# Side-chain substitutions in a nanobody modelled against an antibiotic biosynthesis monooxygenase

## The starting design

The starting design was a nanobody (VHH) that sat against an antibiotic biosynthesis monooxygenase from Actinomycetes, mainly through its CDR2 and CDR3 loops. All structures and binding outcomes here are computer predictions, not measurements.

Target sequence: MSVVKINVLSVPEAQGEELEARFAKRAHSVDQAPGFEGFQMLRPTAGTESYYIVTQWDSEESFQAWAAQRTHRGPNESLSKQEGLLEFEIVEFD

Starting nanobody: EVQLVESGGGLVQPGGSLTLSCAASGFTISDYIMAWYRQAPGKKRELVAFILDDDFAVYMDSVKGRFTISRDNAKNSVYLQMNSLRAEDTAVYYCAALDKFGFPASWGQGTLVTVSS

Here is the predicted structure of the unmutated complex.
């Protein structure tokens, strides 16, 4: 089941456009990680003032495998303490 | 072994200044977004500032104009210059390395900043 992981970033509006350009380049340079399904950067227009960095993965296992490759956890580091992380499963309708 | 070690915290009077340092080992910061977060007692950890690999820096409104983030890739270090400090800046400050999507990949153990009159 596909999952969505969102990083919520509060970015002052004056800096948003320049940041968007840099994240767009990062999205195009993302490795072909196993199970990676896509990347979106959502600009706030109403209801929130935060940017949403949205990634989609074919499973929780694919995301966790990718995250584990890039992190070296110290004794006190925990993913459960991360602020601004939203996690979803995609509900399929057919 | 990947480590981020913060230093430079301490007690300072309102209006004062401090420079925080973050030394990285076990990886090269030049490939990462580097960030400072802070957590006041009883509050959520909040983003303070981050700096991209091309030195473009973003600041939260609460610190803009008072704090400056910088990086020195040759020393594998990140800094936070804090000026015009206020009581509400009192917190444990954490250095973090963020991945390509902005998710924290590594955290330091923090350094305490206390601003009191």
């Amino acid at each position: 089941m596909s999952v969505v992981k969102i990083n919520v970033l509060s970015v002052p509006e004056a800096q948003g456009e320049e940041l968007e350009a840099r994240f767009a380049k990062r999205a195009h340079s993302v490795d072909q990680a196993p199970g990676f399904e896509g990347f979106q950067m959502l600009r706030p227009t109403a209801g929130t003032e935060s940017y949403y960095i949205v990634t989609q993965w074919d499973s929780e296992e694919s995301f966790q495998a990718w995250a584990a490759q890039r992190t070296h956890r110290g004794p006190n580091e925990s993913l459960s303490k991360q602020e601004g992380l939203l996690e979803f499963e995609i509900v399929e309708f057919d | 072994e990947v480590q981020l070690v913060e230093s430079g915290g301490g007690l300072v009077q309102p209006g004062g200044s401090l420079t925080l340092s973050c030394a990285a080992s076990g990886f090269t910061i030049s490939d990462y977004i580097m960030a400072w977060y802070r957590q006041a007692p009883g509050k959520k950890r909040e983003l303070v500032a981050f700096i991209l690999d091309d030195d473009f820096a973003v600041y939260m409104d609460s610190v803009k104009g008072r704090f400056t983030i910088s990086r020195d890739n040759a020393k594998n270090s990140v800094y936070l210059q804090m000026n015009s400090l206020r009581a509400e800046d009192t917190a444990v400050y954490y250095c973090a390395a963020l991945d390509k999507f902005g998710f924290p990949a590594s955290w330091g153990q923090g350094t305490l900043v206390t601003v009191s009159s």

Residues are numbered sequentially along each chain, not by an antibody scheme. In CDR3, Phe101, Gly102 and Phe103 lay along the target strand bearing Asn7. CDR2 met a target helix, with binder Phe50 and Phe56 against its Leu19, and binder Asp53 and Asp54 paired with its Arg26 and Arg22, respectively.

Each trial was compared with the parent, the best design up to that point. Substitutions were carried forward only where stated.

## Trial 1: V58H

V58H weakened predicted binding. The valine, in CDR2, had rested against target Gln15. The variant could not be placed reliably on the target, so a poor fit of the larger, more polar histidine is only a possible explanation.

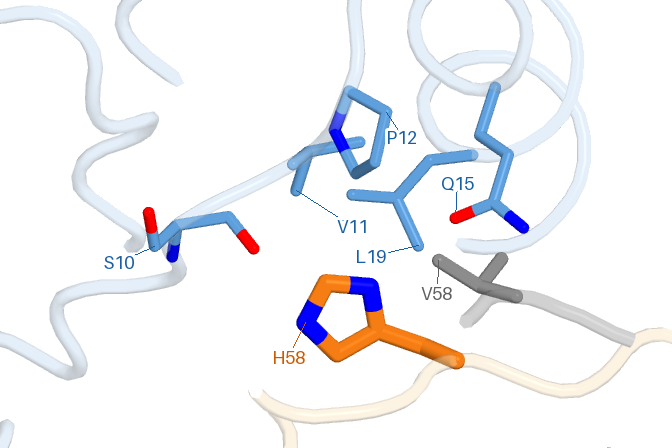
V58H near target Val11, Pro12 and Gln15, with the old side chain in gray, the new one in orange and target residues in blue. Each close-up shows one of several predicted models, with close polar atoms joined by dashes; the text counts only contacts that most of the models share.

## Trial 2: Y59V+A105Y

With Y59V+A105Y, predicted affinity was essentially unchanged. Binder Tyr105 leaned on target Arg70, which the alanine had only grazed. Position 59 lost its backbone hydrogen bond to target Gln15, but binder Ala57 formed one instead, so gains and losses may have balanced.

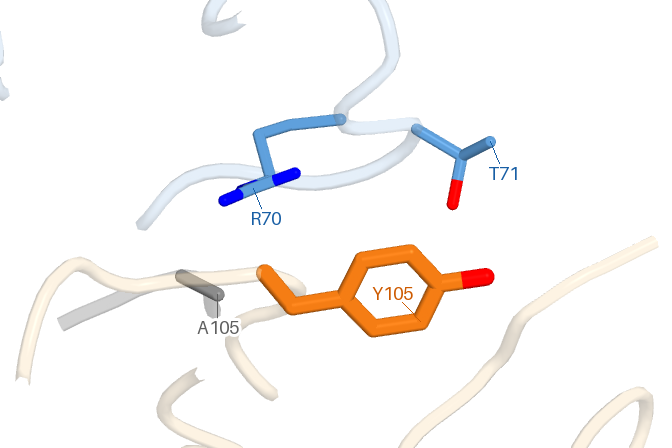
A105Y beside target Arg70 and Thr71.

## Trial 3: D99L+F101Y

D99L+F101Y left predicted binding about the same. Leucine at 99 gave up the salt bridge to target Arg70, while keeping contact with target Trp66 and reaching Ala67. Binder Tyr101 occupied much the same aromatic pocket as the phenylalanine but no longer met target Val30. The separate effects could not be distinguished.

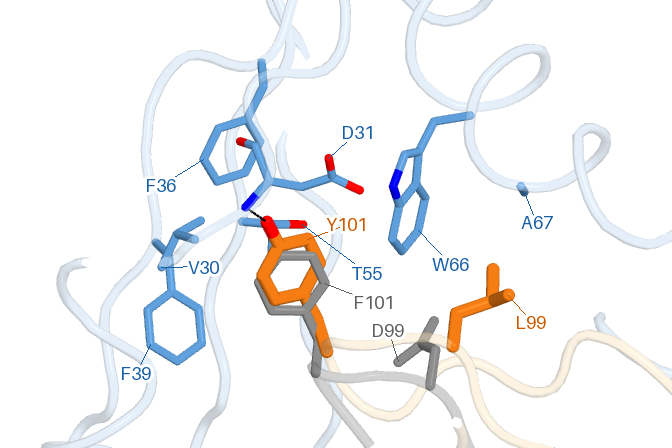
D99L+F101Y among target Val30, Phe36, Phe39, Trp66 and Ala67.

## Trial 4: L52D+G102Y

Predicted binding was far stronger with L52D+G102Y, and this variant became the parent. Binder Asp52 stayed against target Arg22, as the leucine had, and added salt bridges to Arg22 and Arg26, matching the positive charge of this helix face. Binder Tyr102 kept the backbone hydrogen bond to target Asn7 and, where glycine had offered no side chain, set a ring against the target's hydrophobic Leu9, Leu19, Phe23 and Ile53.

The binder's framework also joined in, with Lys44 meeting target Gln82 and Glu83, and Arg45 forming a backbone hydrogen bond with target Glu83. Charge pairing and hydrophobic burial both plausibly helped, but the trial did not apportion the gain.

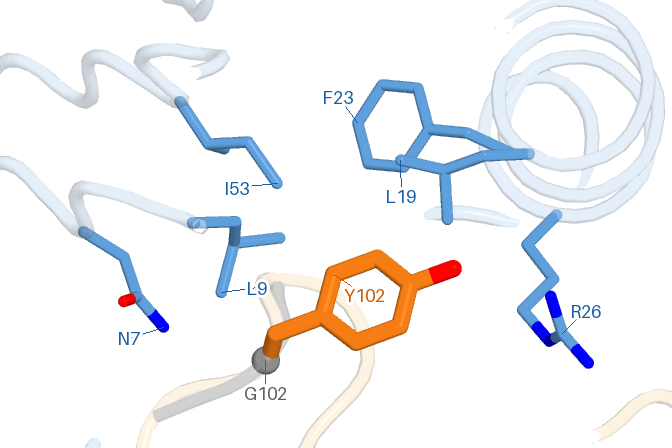
G102Y with target Asn7, Leu9, Leu19, Phe23, Arg26 and Ile53.

## Trial 5: F101G

F101G sharply lowered predicted affinity. The phenylalanine had been enclosed by target Phe23, Val30, Phe36, Phe39, Ile53, Thr55 and Trp66. Glycine only brushed target Asn7 and Ile53, and the backbone hydrogen bond to Asn7 disappeared. Emptying this largely nonpolar pocket probably cost much more than was recovered by a renewed salt bridge from binder Asp99 to target Arg70.

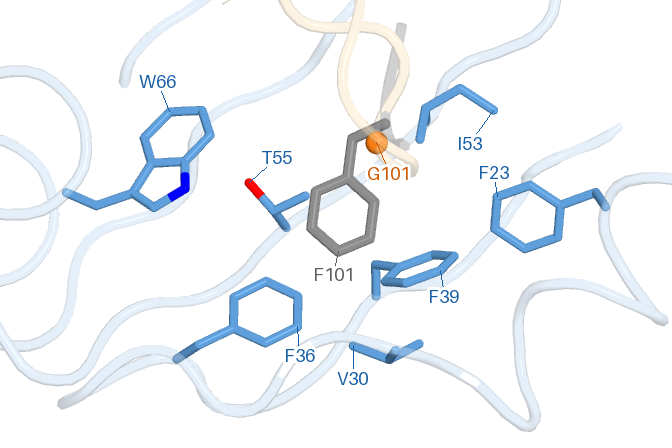
F101G amid target Phe23, Phe36, Phe39, Ile53 and Trp66.

## Trial 6: F50L

The F50L variant was predicted to bind more weakly. The CDR2 phenylalanine had touched target Leu19, whereas leucine made no lasting contact with the target. Although still hydrophobic, the smaller side chain apparently lacked the reach.

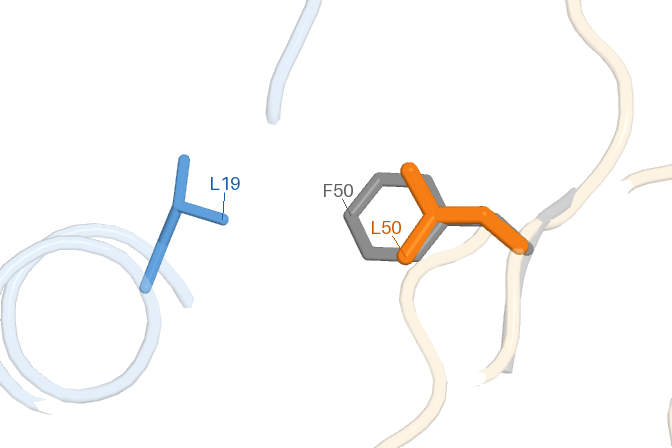
F50L and target Leu19.

## Trial 7: I33T+F103I

Predicted affinity fell with I33T+F103I. Threonine at 33 lost the isoleucine's contact with target Arg26. Isoleucine at 103 still met target Asn7 and Leu85 but not Lys5 and Ile6, and the backbone bond between binder Arg45 and target Glu83 was also lost. Both smaller side chains covered less of the target, and either could have been responsible.

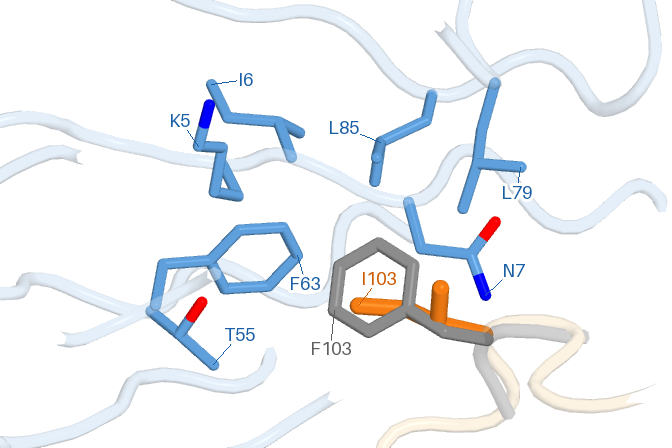
F103I alongside target Lys5, Ile6, Asn7 and Leu85.

## Trial 8: Y59L+Y102E

Y59L+Y102E made predicted binding much weaker, and no dependable complex emerged. In the parent, Tyr59 had only skimmed target Pro12 and Gln15, while Tyr102 lay among hydrophobic side chains. A carboxylate would be costly to bury there, which makes Y102E the likelier cause, although it was not tested alone.

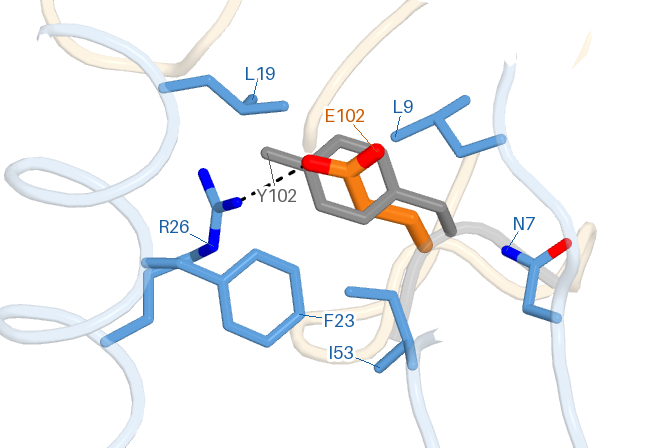
Y102E with target Leu9, Leu19, Phe23 and Ile53.

## Trial 9: F56P+Y102F

For F56P+Y102F, predicted affinity was far lower, and the binder's placement was uncertain. Proline removed the ring at 56 that had covered target Glu18, Leu19 and Arg22, and may have distorted the CDR2 backbone. Y102F removed only a hydroxyl and was chemically the milder change, but its own effect remained unknown.

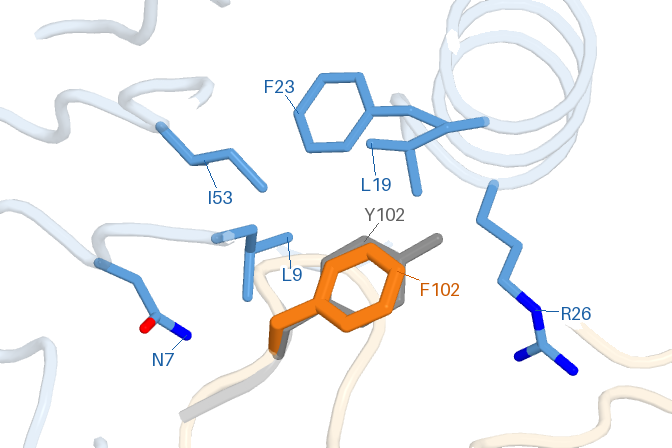
Y102F near target Leu9, Leu19, Phe23 and Arg26.

## Trial 10: D99M

D99M gave weaker predicted binding. In this parent, the aspartate lay against target Trp66. Methionine kept that contact and added target Ala67, while binder Val58 parted from target Gln15. These shifts did not clearly explain the decline.

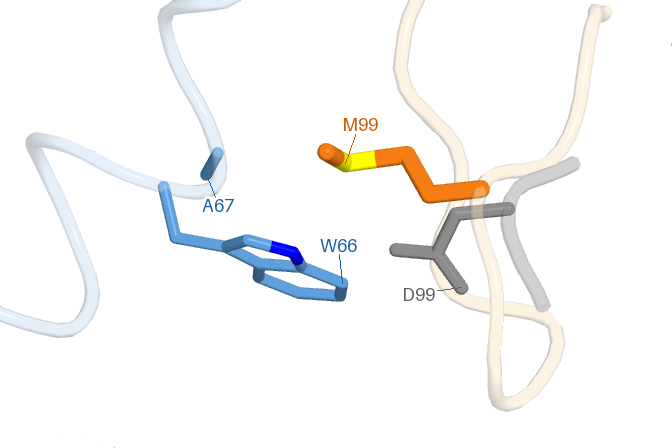
D99M next to target Trp66 and Ala67.

## Trial 11: Y32V

Y32V raised predicted affinity and was carried forward. Neither tyrosine nor valine at this CDR1 position held a consistent target contact in this comparison. Elsewhere, binder Phe50 and Val58 lost touch with target Leu19 and Gln15, respectively. The contacts did not account for the gain, which may have arisen indirectly through loop shape.

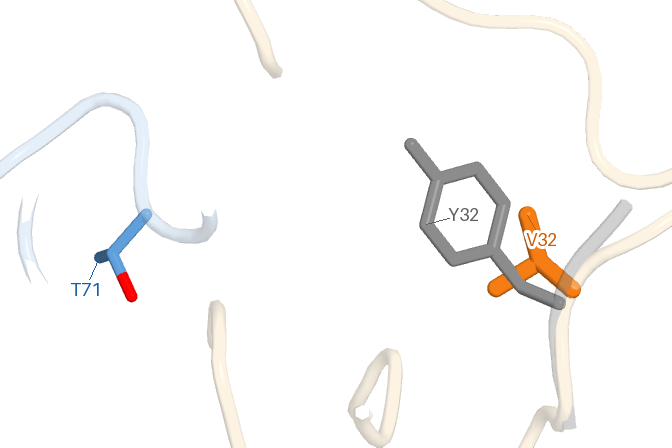
Y32V shown with target Thr71.

## Trial 12: Y59S+F103Y

Y59S+F103Y reduced predicted affinity. Serine at 59 remained at the edge of the interface, as the tyrosine had. Binder Tyr103 formed hydrogen bonds to target Thr55 and the Lys5 backbone and reached target Phe63, but lost the phenylalanine's contacts with Ile6 and Leu79. Binder Lys44 also lost its bond to the backbone of target Ser80. The new hydrogen bonds may not have repaid the cost of taking a hydroxyl out of water, though Y59S could also have contributed.

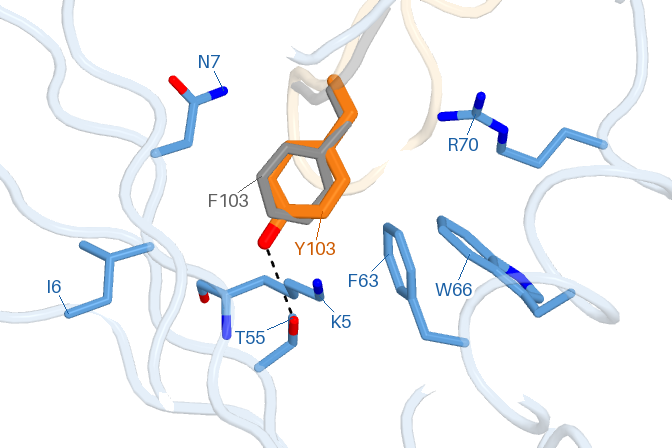
F103Y among target Lys5, Ile6, Thr55 and Phe63.

## Trial 13: Y102T

Predicted binding was weaker after Y102T. The parent's tyrosine had lain against target Leu9, Leu19 and Ile53 and formed a hydrogen bond to Arg26. Threonine exchanged these for contact with target Phe23 and a side-chain hydrogen bond to Asn7, while binder Phe101 lost its own interactions with both. The short side chain probably left the hydrophobic patch underfilled.

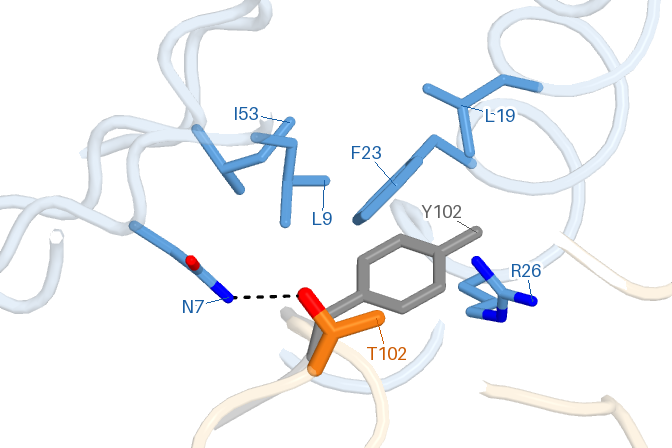
Y102T with target Asn7, Leu9, Leu19, Phe23 and Ile53.

## Trial 14: Y102K

Y102K lowered predicted affinity greatly. The variant had no trustworthy modelled position from which to read contacts. Lysine would bring a positive charge to the nonpolar patch that tyrosine had covered, close to target Arg26, which could explain why it fared worse than the uncharged threonine.

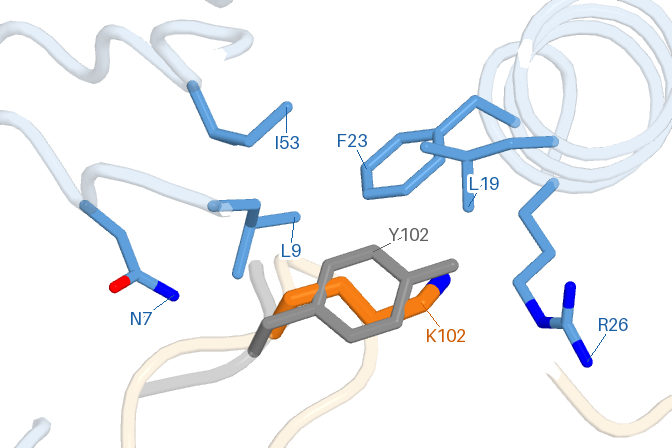
Y102K near target Leu9, Leu19, Arg26 and Ile53.

## Trial 15: F101Y

On its own, F101Y weakened predicted binding. Tyrosine retained the phenylalanine's pocket contacts and added a hydrogen bond to target Asp31, but binder Phe103 and Pro104 drew away from target Leu79 and Leu85, respectively. Accommodating the hydroxyl may have shifted the loop. The neutral result in trial 3 involved D99L and a different parent, so the cost may depend on context.

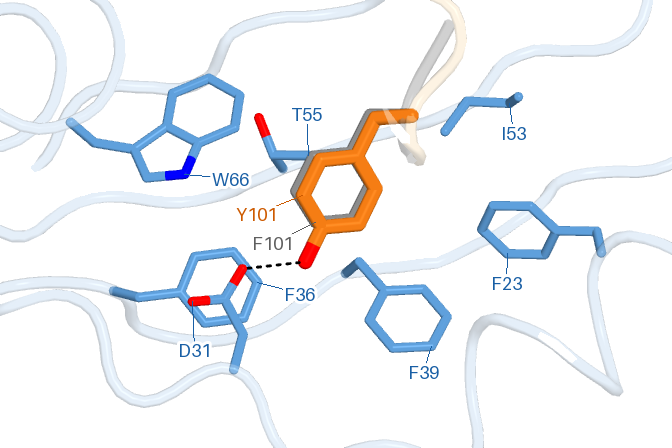
F101Y amid target Phe23, Asp31, Phe36, Phe39 and Trp66.

## Trial 16: S106A

S106A made little difference to predicted affinity. The serine had no persistent target contact in this parent, and alanine only grazed target His72, consistent with a peripheral position.

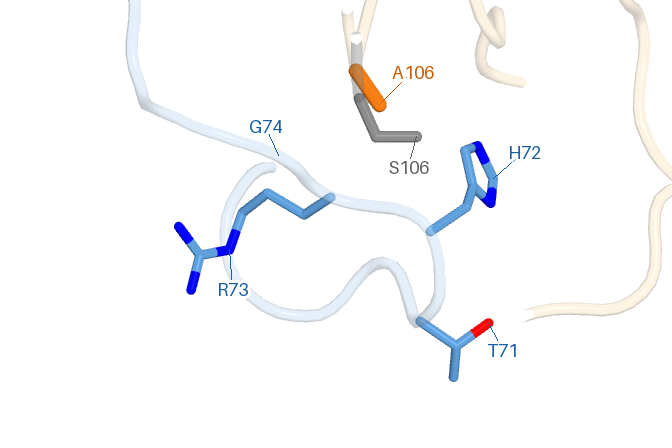
S106A beside the target loop from Thr71 to Gly74.

## Trial 17: K100Q

K100Q strengthened predicted binding and was kept in the parent. The lysine had formed a salt bridge with target Asp31. Glutamine instead lay against target Arg26 and Val30 and formed a hydrogen bond to Ser29. A neutral amide can probably approach this arginine-bearing helix more easily than a positively charged side chain, and the closer fit appeared to outweigh the lost ion pair.

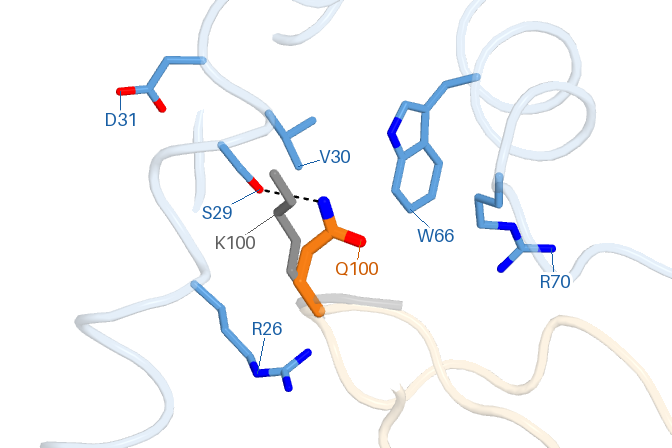
K100Q with target Arg26, Ser29, Val30 and Asp31.

## Trial 18: V58I

Predicted affinity held about level with V58I. Both side chains rested on target Val11, and a new contact between binder Lys64 and target Pro12 brought no evident benefit. Taken with V58H, this suggested that the position accepts a branched aliphatic residue more readily than a polar ring.

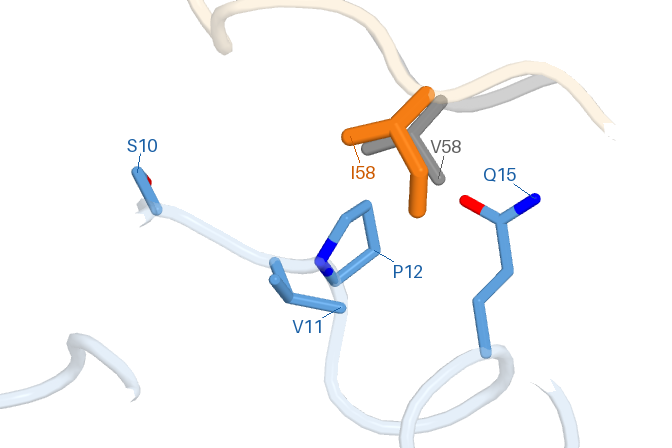
V58I near target Ser10, Val11, Pro12 and Gln15.

## Trial 19: D54E

With D54E, predicted binding was comparable to the parent's. The longer glutamate kept the salt bridge to target Arg22 and also reached Lys25, while binder Val2 lost contact with target Arg73. Surface ion pairs compete with water, which may be why the addition yielded so little.

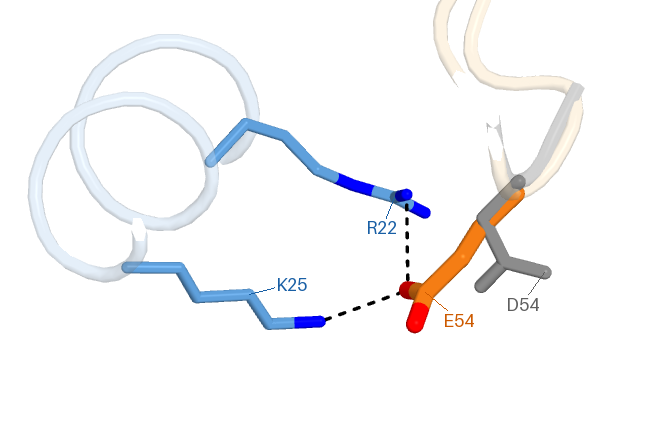
D54E facing target Arg22 and Lys25.

## The final design: Y32V+L52D+K100Q+G102Y

The best design combined the substitutions from trials 4, 11 and 17. Its predicted binding was far stronger than that of the starting design, and its interface was modelled with confidence.

Final nanobody: EVQLVESGGGLVQPGGSLTLSCAASGFTISDVIMAWYRQAPGKKRELVAFIDDDDFAVYMDSVKGRFTISRDNAKNSVYLQMNSLRAEDTAVYYCAALDQFYFPASWGQGTLVTVSS

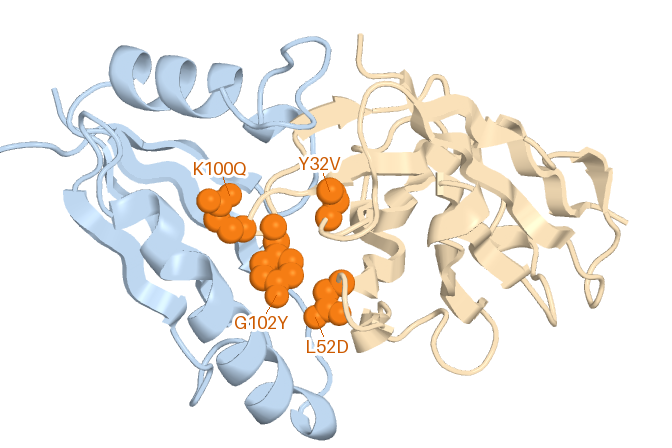
The whole final complex, with the target in pale blue, the binder in pale orange and the side chains of Y32V+L52D+K100Q+G102Y as orange spheres.

## What the predictions favored

The predictions favored an aromatic core at binder positions 101 to 103, with backbone hydrogen bonds to target Asn7. Phe101 filled the pocket lined by target Phe36, Phe39 and Trp66, and Tyr102 covered target Leu9, Leu19 and Ile53. Single substitutions supported both choices. Phe103 lay along target Lys5 to Asn7, although the evidence for it came only from paired substitutions.

Along the target helix bearing Arg22 and Arg26, the favored binder had acidic residues at 52 to 54 and a neutral, polar glutamine at 100. It also kept phenylalanine at 50 and 56, the latter tested only in a pair, and a branched aliphatic residue at 58. Valine was preferred to tyrosine at 32, and aspartate to methionine at 99, for reasons the contacts left unclear.

The predictions argued most strongly against removing the ring at 101 or placing a charge at 102, and also against shortening the side chains at 50 and 102. Extra polar contacts were no guarantee of higher predicted affinity: variants with a hydroxyl added at 101 or 103 never surpassed their parents, and an additional salt bridge from position 54 changed little.